Tuning a minibinder against the SPX domain of At1g63010

The binder covers a largely helical surface on the SPX domain of At1g63010, a membrane protein from Arabidopsis thaliana. Leucines, valines and a methionine lie there among polar and charged side chains.

Target sequence: VAFGKYLQRKQIEEWSGYYINYKLMKKKVKQYAEQIQGGSQHPRHVLKDFSRMLDTQIETTVLFMLEQQGLLSGRLAKLRESHDAILEQPDISRIFELREAYRDVGRDLLQLLKFVELNAIGLRKILKKFDKRFGYRFADYYVK

Starting binder, 81 residues in three helices: MSLEEREEKRREAFKELEDFLRELGFAEIAEGIKVFEELIRRRVAKGGKPPTRREVRELVRAFINLADALARSAGRLSVLL

Computed backbone of the complex, before any changes:
């Protein structure tokens, strides 16, 4: 199964616009190679265009992650306040509700971390593909 | 609310997530989140200008490091959920 199909199946549907677009980047690498072979494109321009396009996508992905982190952090801050109030006047029902709320935050945090993981895998593959086609070391520059 | 007050509240909110993760024993993940917070703080200071290539490199490294920390912690993290 092609990696692009794997990414599509594993991604969170509601967040589909915020993933690094592996299919598009793979297509661009192929197009650049054809353009250089055909003499209609210069390798220096390919490097500049690829870098700009990747930078834009990474920015979009990271800003979205920031927004999700902020929402989770805000929920945790409210749960901390509730926890302090419960310690003042313990109540079994409220303790149960608080534990369930922390579990909900944990589940959403795991979802966000899986978003990060999937984007990292895609990014490594894109950089590796570009480096193989054009003899660059972008994986070293961006990853290391 | 002033810009400085908004930044301080954002900083405090990110600390809650870091502390939560450290209390659960996921210090590597918490450190990865802290790196993102610092990078975003610098980005906000720039007023929305496009990131430099160095800034993009730092963001990519933060992604990779967080993903690696997640992979090392996957079993323990699954038990909590």
């Amino acid at each position: 199964v092609a990696f692009g199909k794997y990414l599509q199946r594993k991604q969170i549907e509601e967040w589909s616009g915020y993933y690094i677009n592996y299919k598009l980047m793979k297509k661009k690498v192929k197009q650049y190679a054809e353009q250089i072979q055909g003499g209609s494109q210069h390798p220096r321009h390919v490097l500049k265009d690829f870098s700009r396009m990747l930078d834009t996508q990474i920015e979009t992905t990271v800003l979205f992650m920031l927004e999700q982190q902020g929402l989770l952090s805000g929920r945790l801050a409210k749960l901390r306040e509730s926890h302090d109030a419960i310690l003042e006047q313990p109540d079994i029902s409220r303790i149960f509700e608080l534990r369930e709320a922390y579990r909900d935050v944990g589940r959403d945090l795991l979802q966000l971390l899986k978003f990060v993981e999937l984007n990292a895998i895609g990014l490594r593959k894109i950089l590796k593909k570009f480096d193989k086609r054009f003899g660059y070391r972008f994986a070293d520059y961006y990853v290391k | 609310m002033s810009l400085e007050e908004r930044e301080e509240k954002r900083r405090e909110a990110f600390k809650e997530l870091e502390d939560f993760l450290r209390e659960l024993g996921f210090a590597e993940i918490a450190e990865g989140i802290k790196v993102f917070e610092e990078l975003i703080r610098r980005r906000v200071a720039k007023g929305g200008k496009p990131p430099t290539r160095r800034e993009v490199r730092e963001l990519v490294r933060a992604f990779i490091n967080l993903a690696d920390a997640l992979a090392r912690s996957a079993g323990r993290l699954s038990v909590l959920l």

All structures and binding effects described here are computed predictions, not measurements. Each trial alters the parent sequence, meaning the best design so far.

Q: How do I40->Y and I64->W affect the starting binder?

A: The variant probably underperforms it slightly. Y40 keeps target L66 but trades V62 for L63, while W64 adds target L123 to A120, R124 and V143. One or both rings may be awkwardly bulky here, and neither is kept.

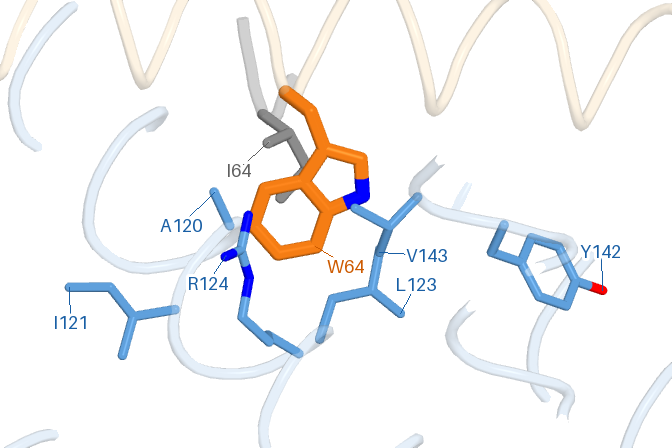
I64->W near target A120, L123, R124 and V143, with the old side chain gray, the new one orange and target residues blue. The close-ups each come from a single predicted structure, whose polar contacts are dashed; a bond that most other predictions lack is treated as absent in the text.

Q: In which direction do E16->V and I33->M push binding?

A: Upward, by prediction. Position 16 gives up a salt bridge to target R80, and valine instead lies against L76, A77 and R80. The longer, flexible M33 reaches target L109 and adds a backbone hydrogen bond with Q69. Broader nonpolar contact plausibly outweighs the lost charge pair. Both changes enter the parent sequence.

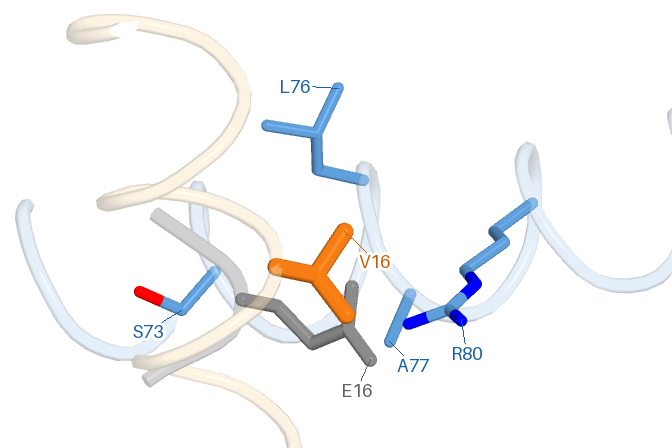
E16->V beside target S73, L76, A77 and R80.

Q: Do A13->L, L21->W and V56->E improve recognition of the target?

A: No, predicted recognition is far worse, and all three are dropped. In the parent sequence, A13 meets target S73, L21 meets target L109, and V56 meets target D55 and I58. The variant cannot be placed reliably on the target, so crowding, or repulsion from target D55, is only a guess.

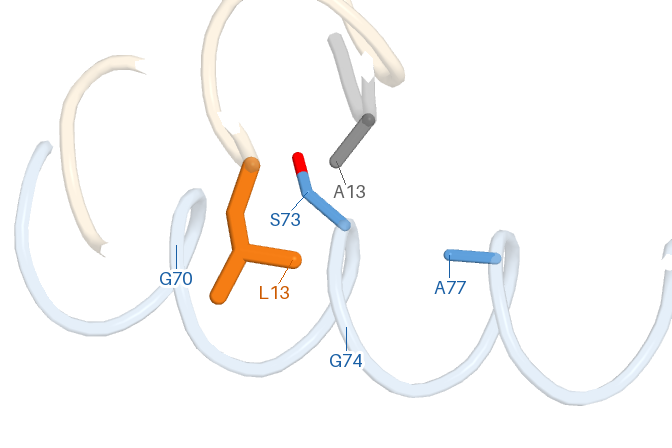
A13->L with target G70, S73, G74 and A77.

Q: Is the variant with D19->E, R53->K and L70->I predicted to bind more strongly?

A: Yes, the predicted gain is large, and all three carry forward. D19 has no lasting partner, but E19, one carbon longer, forms a salt bridge with target R80. I70 adds target V116 to L113 and E117, while position 53 only grazes the target either way. The charge pair and added packing are likely contributors, though neither is tested alone.

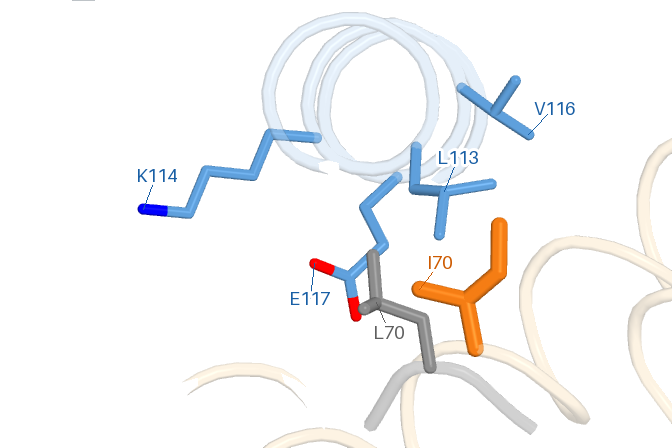
L70->I among target L113, V116 and E117.

Q: How does a binder with F36->L and I64->L compare with the parent sequence?

A: It probably does slightly better, and both changes stay. L36 holds target V62 and M65 but loses L66, and L64 holds target A120, L123 and R124 but loses V143. These losses do not explain the gain.

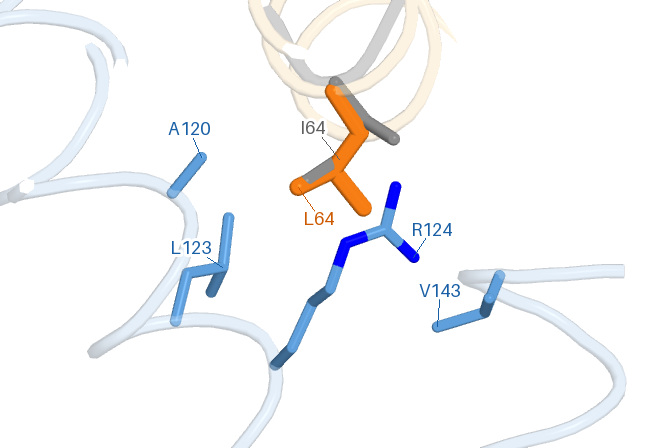
I64->L facing target A120, L123, R124 and V143.

Q: Which way do F14->S and L17->I move binding?

A: Predicted binding stays about level, so neither is adopted. The small S14 only brushes target Q69 and S73, both of which F14 contacts. I17 exchanges target L76 and L109 for L72. The ring at 14 seems dispensable in this pairing.

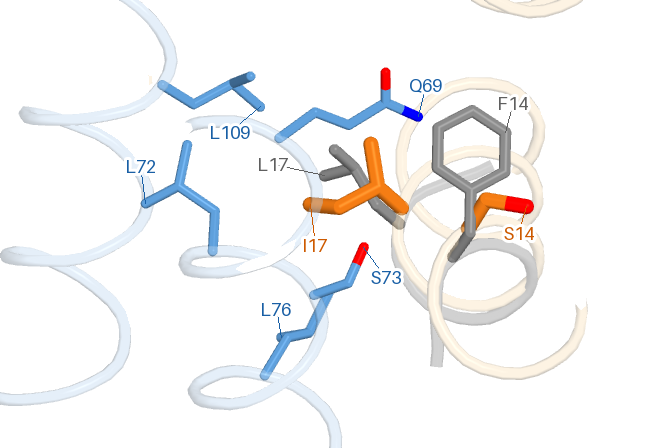
F14->S and L17->I near target Q69, L72, S73 and L76.

Q: Do E19->W, L66->W and I70->W confer better recognition?

A: No, modelled recognition falls sharply, and the parent sequence stands. W19 loses the salt bridge to target R80. Binder W66 adds target Q69 to M65 and V116, and W70 adds target L109 to L113 and V116. The missing charge pair, or crowding by two large neighboring rings, may outweigh these additions.

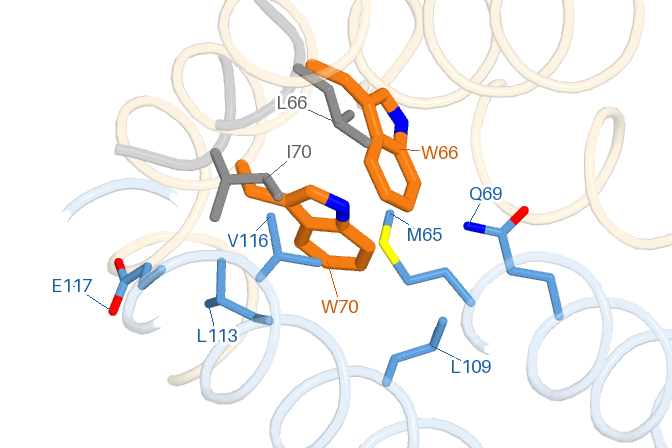
L66->W and I70->W against target M65, Q69, L109, L113 and V116.

Q: Is stronger binding expected from A13->N and P51->E?

A: No, the prediction is comparable, and neither is retained. N13 preserves a backbone hydrogen bond with target S73. In the binder's loop, P51 rests on target D55, whereas E51 brings a negative charge near the acidic D55 and E59. This would usually repel, yet no net cost appears.

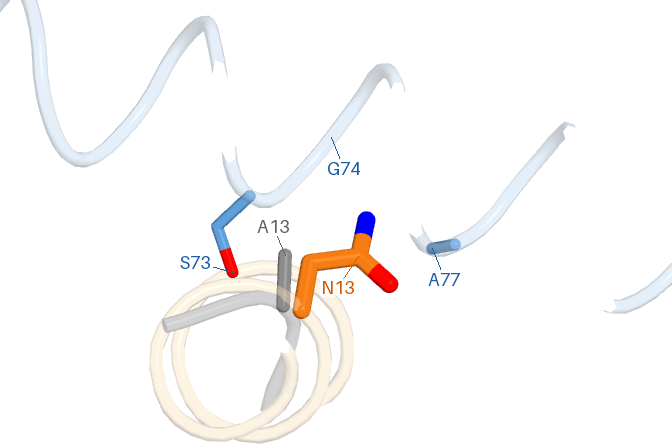
A13->N next to target S73, G74 and A77.

Q: How do K53->R and V56->L fare against the parent sequence?

A: They probably match it and are set aside. Position 53 moves from target Y141 to L47, and position 56 keeps target D55 while swapping Y142 for S51. The exchanges may simply balance.

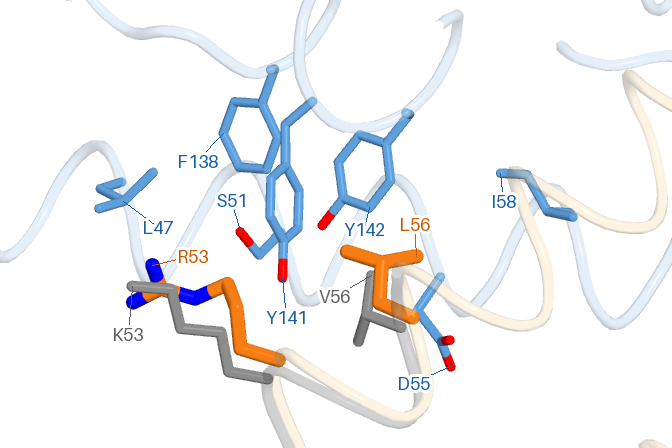
K53->R and V56->L with target L47, S51, D55, Y141 and Y142.

Q: In which direction do K15->N and A71->K shift binding?

A: In neither, by prediction, so the parent sequence remains. Before and after, position 15 merely skims target S73 and position 71 target E117. Lysine could pair with that glutamate, but no salt bridge forms.

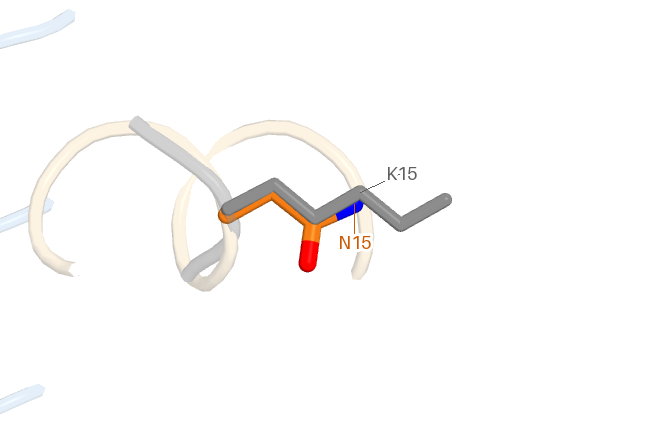
K15->N, with no target residue close enough to draw.

Q: Do L59->A and A74->R sharpen recognition?

A: No, computed recognition is about the same, and neither is kept. The short A59 largely gives up leucine's packing on target I58 and E59. R74 forms a salt bridge with target E117, where alanine has no stable contact. The gain may offset the loss.

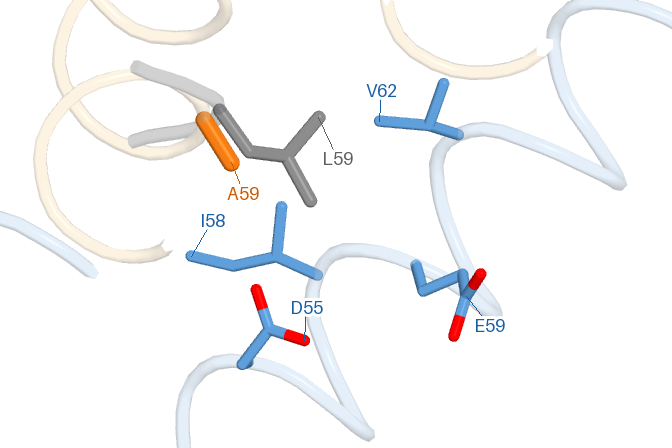
L59->A opposite target D55, I58, E59 and V62.

Q: Is the variant with E37->N and P51->K predicted to bind more tightly?

A: No, it appears comparable and is not carried forward. N37 stays on target L66 and adds a hydrogen bond to Q69. K51 touches target D55 as proline does, without a salt bridge despite the opposite charges.

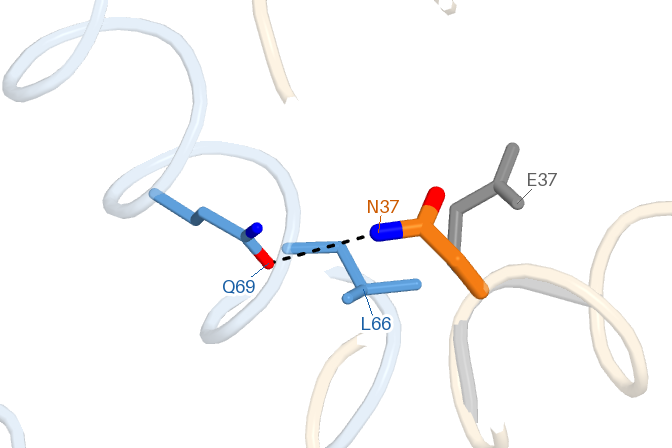
E37->N beside target L66 and Q69.

Q: How do R54->E and V60->A affect the binder?

A: It probably outperforms the parent sequence slightly, and both changes are adopted. Position 54 makes no persistent target contact in either form, and A60 touches target I58 and Y142 just as valine does. These contacts leave the gain unexplained.

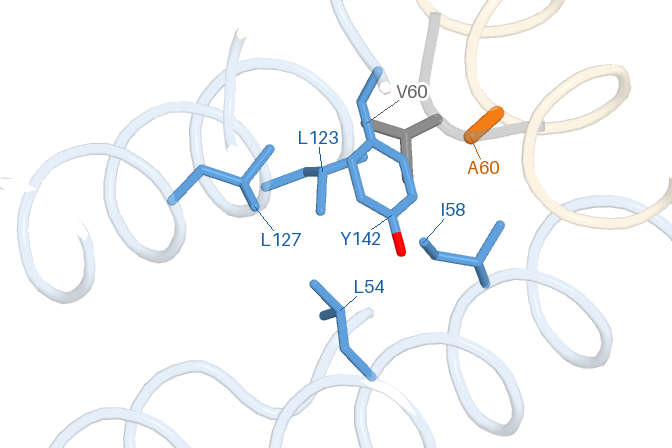
V60->A near target I58, L123 and Y142.

Q: Which way does I40->R push binding?

A: Slightly upward in the prediction, and the change is kept. Like isoleucine, arginine lies against target L66. Its long carbon stem may preserve packing while its charged tip reaches water, but the contacts show no clear cause.

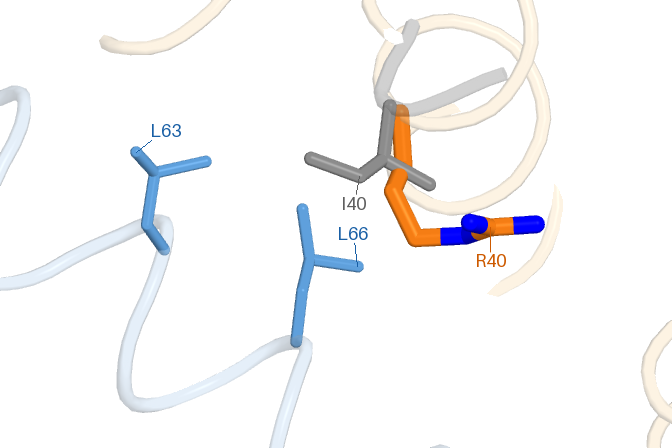
I40->R alongside target L63 and L66.

The best design overall combines E16->V, D19->E, I33->M, F36->L, I40->R, R53->K, R54->E, V60->A, I64->L and L70->I. It is predicted to do far better than the start, with a confidently modelled interface.

Final sequence: MSLEEREEKRREAFKVLEEFLRELGFAEIAEGMKVLEELRRRRVAKGGKPPTKEEVRELARAFLNLADAIARSAGRLSVLL

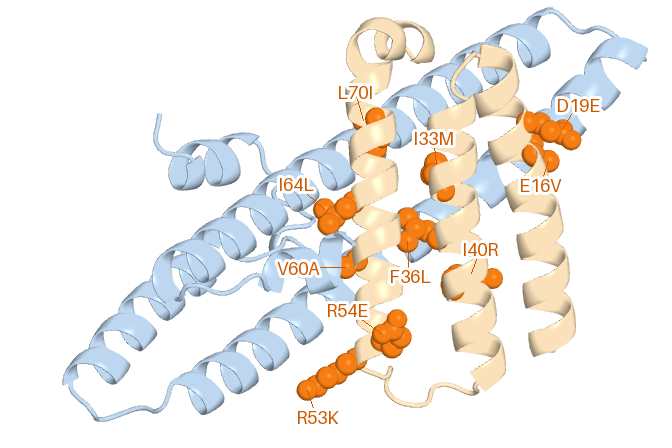
The whole final complex, with the target pale blue, the binder pale orange and side chains that differ from the start as orange spheres.

The predictions favor a nonpolar core of mostly medium-sized side chains. On the binder's third helix, F63 spans target V62, M65, V116 and A120, while L64 meets target L123, I70 meets target L113 and V116, and alanine suffices at 60. On the other helices, binder V16, L17 and F20 gather around target L76, and binder M33 and L36 cover target M65.

Around that core, the favored design matches charges: binder E19 with target R80, binder R43 with target E59, and binder D68 with target R124. The last two pairs, like F63, are never varied. Arginine is slightly preferred to isoleucine at binder position 40.

The predictions argue against crowding this surface. Every variant that loses ground introduces tryptophan, at binder position 19, 21, 64, 66 or 70, though always alongside other changes. They favor keeping aliphatic side chains at 64 and 70, and an acid at 19 long enough to reach target R80.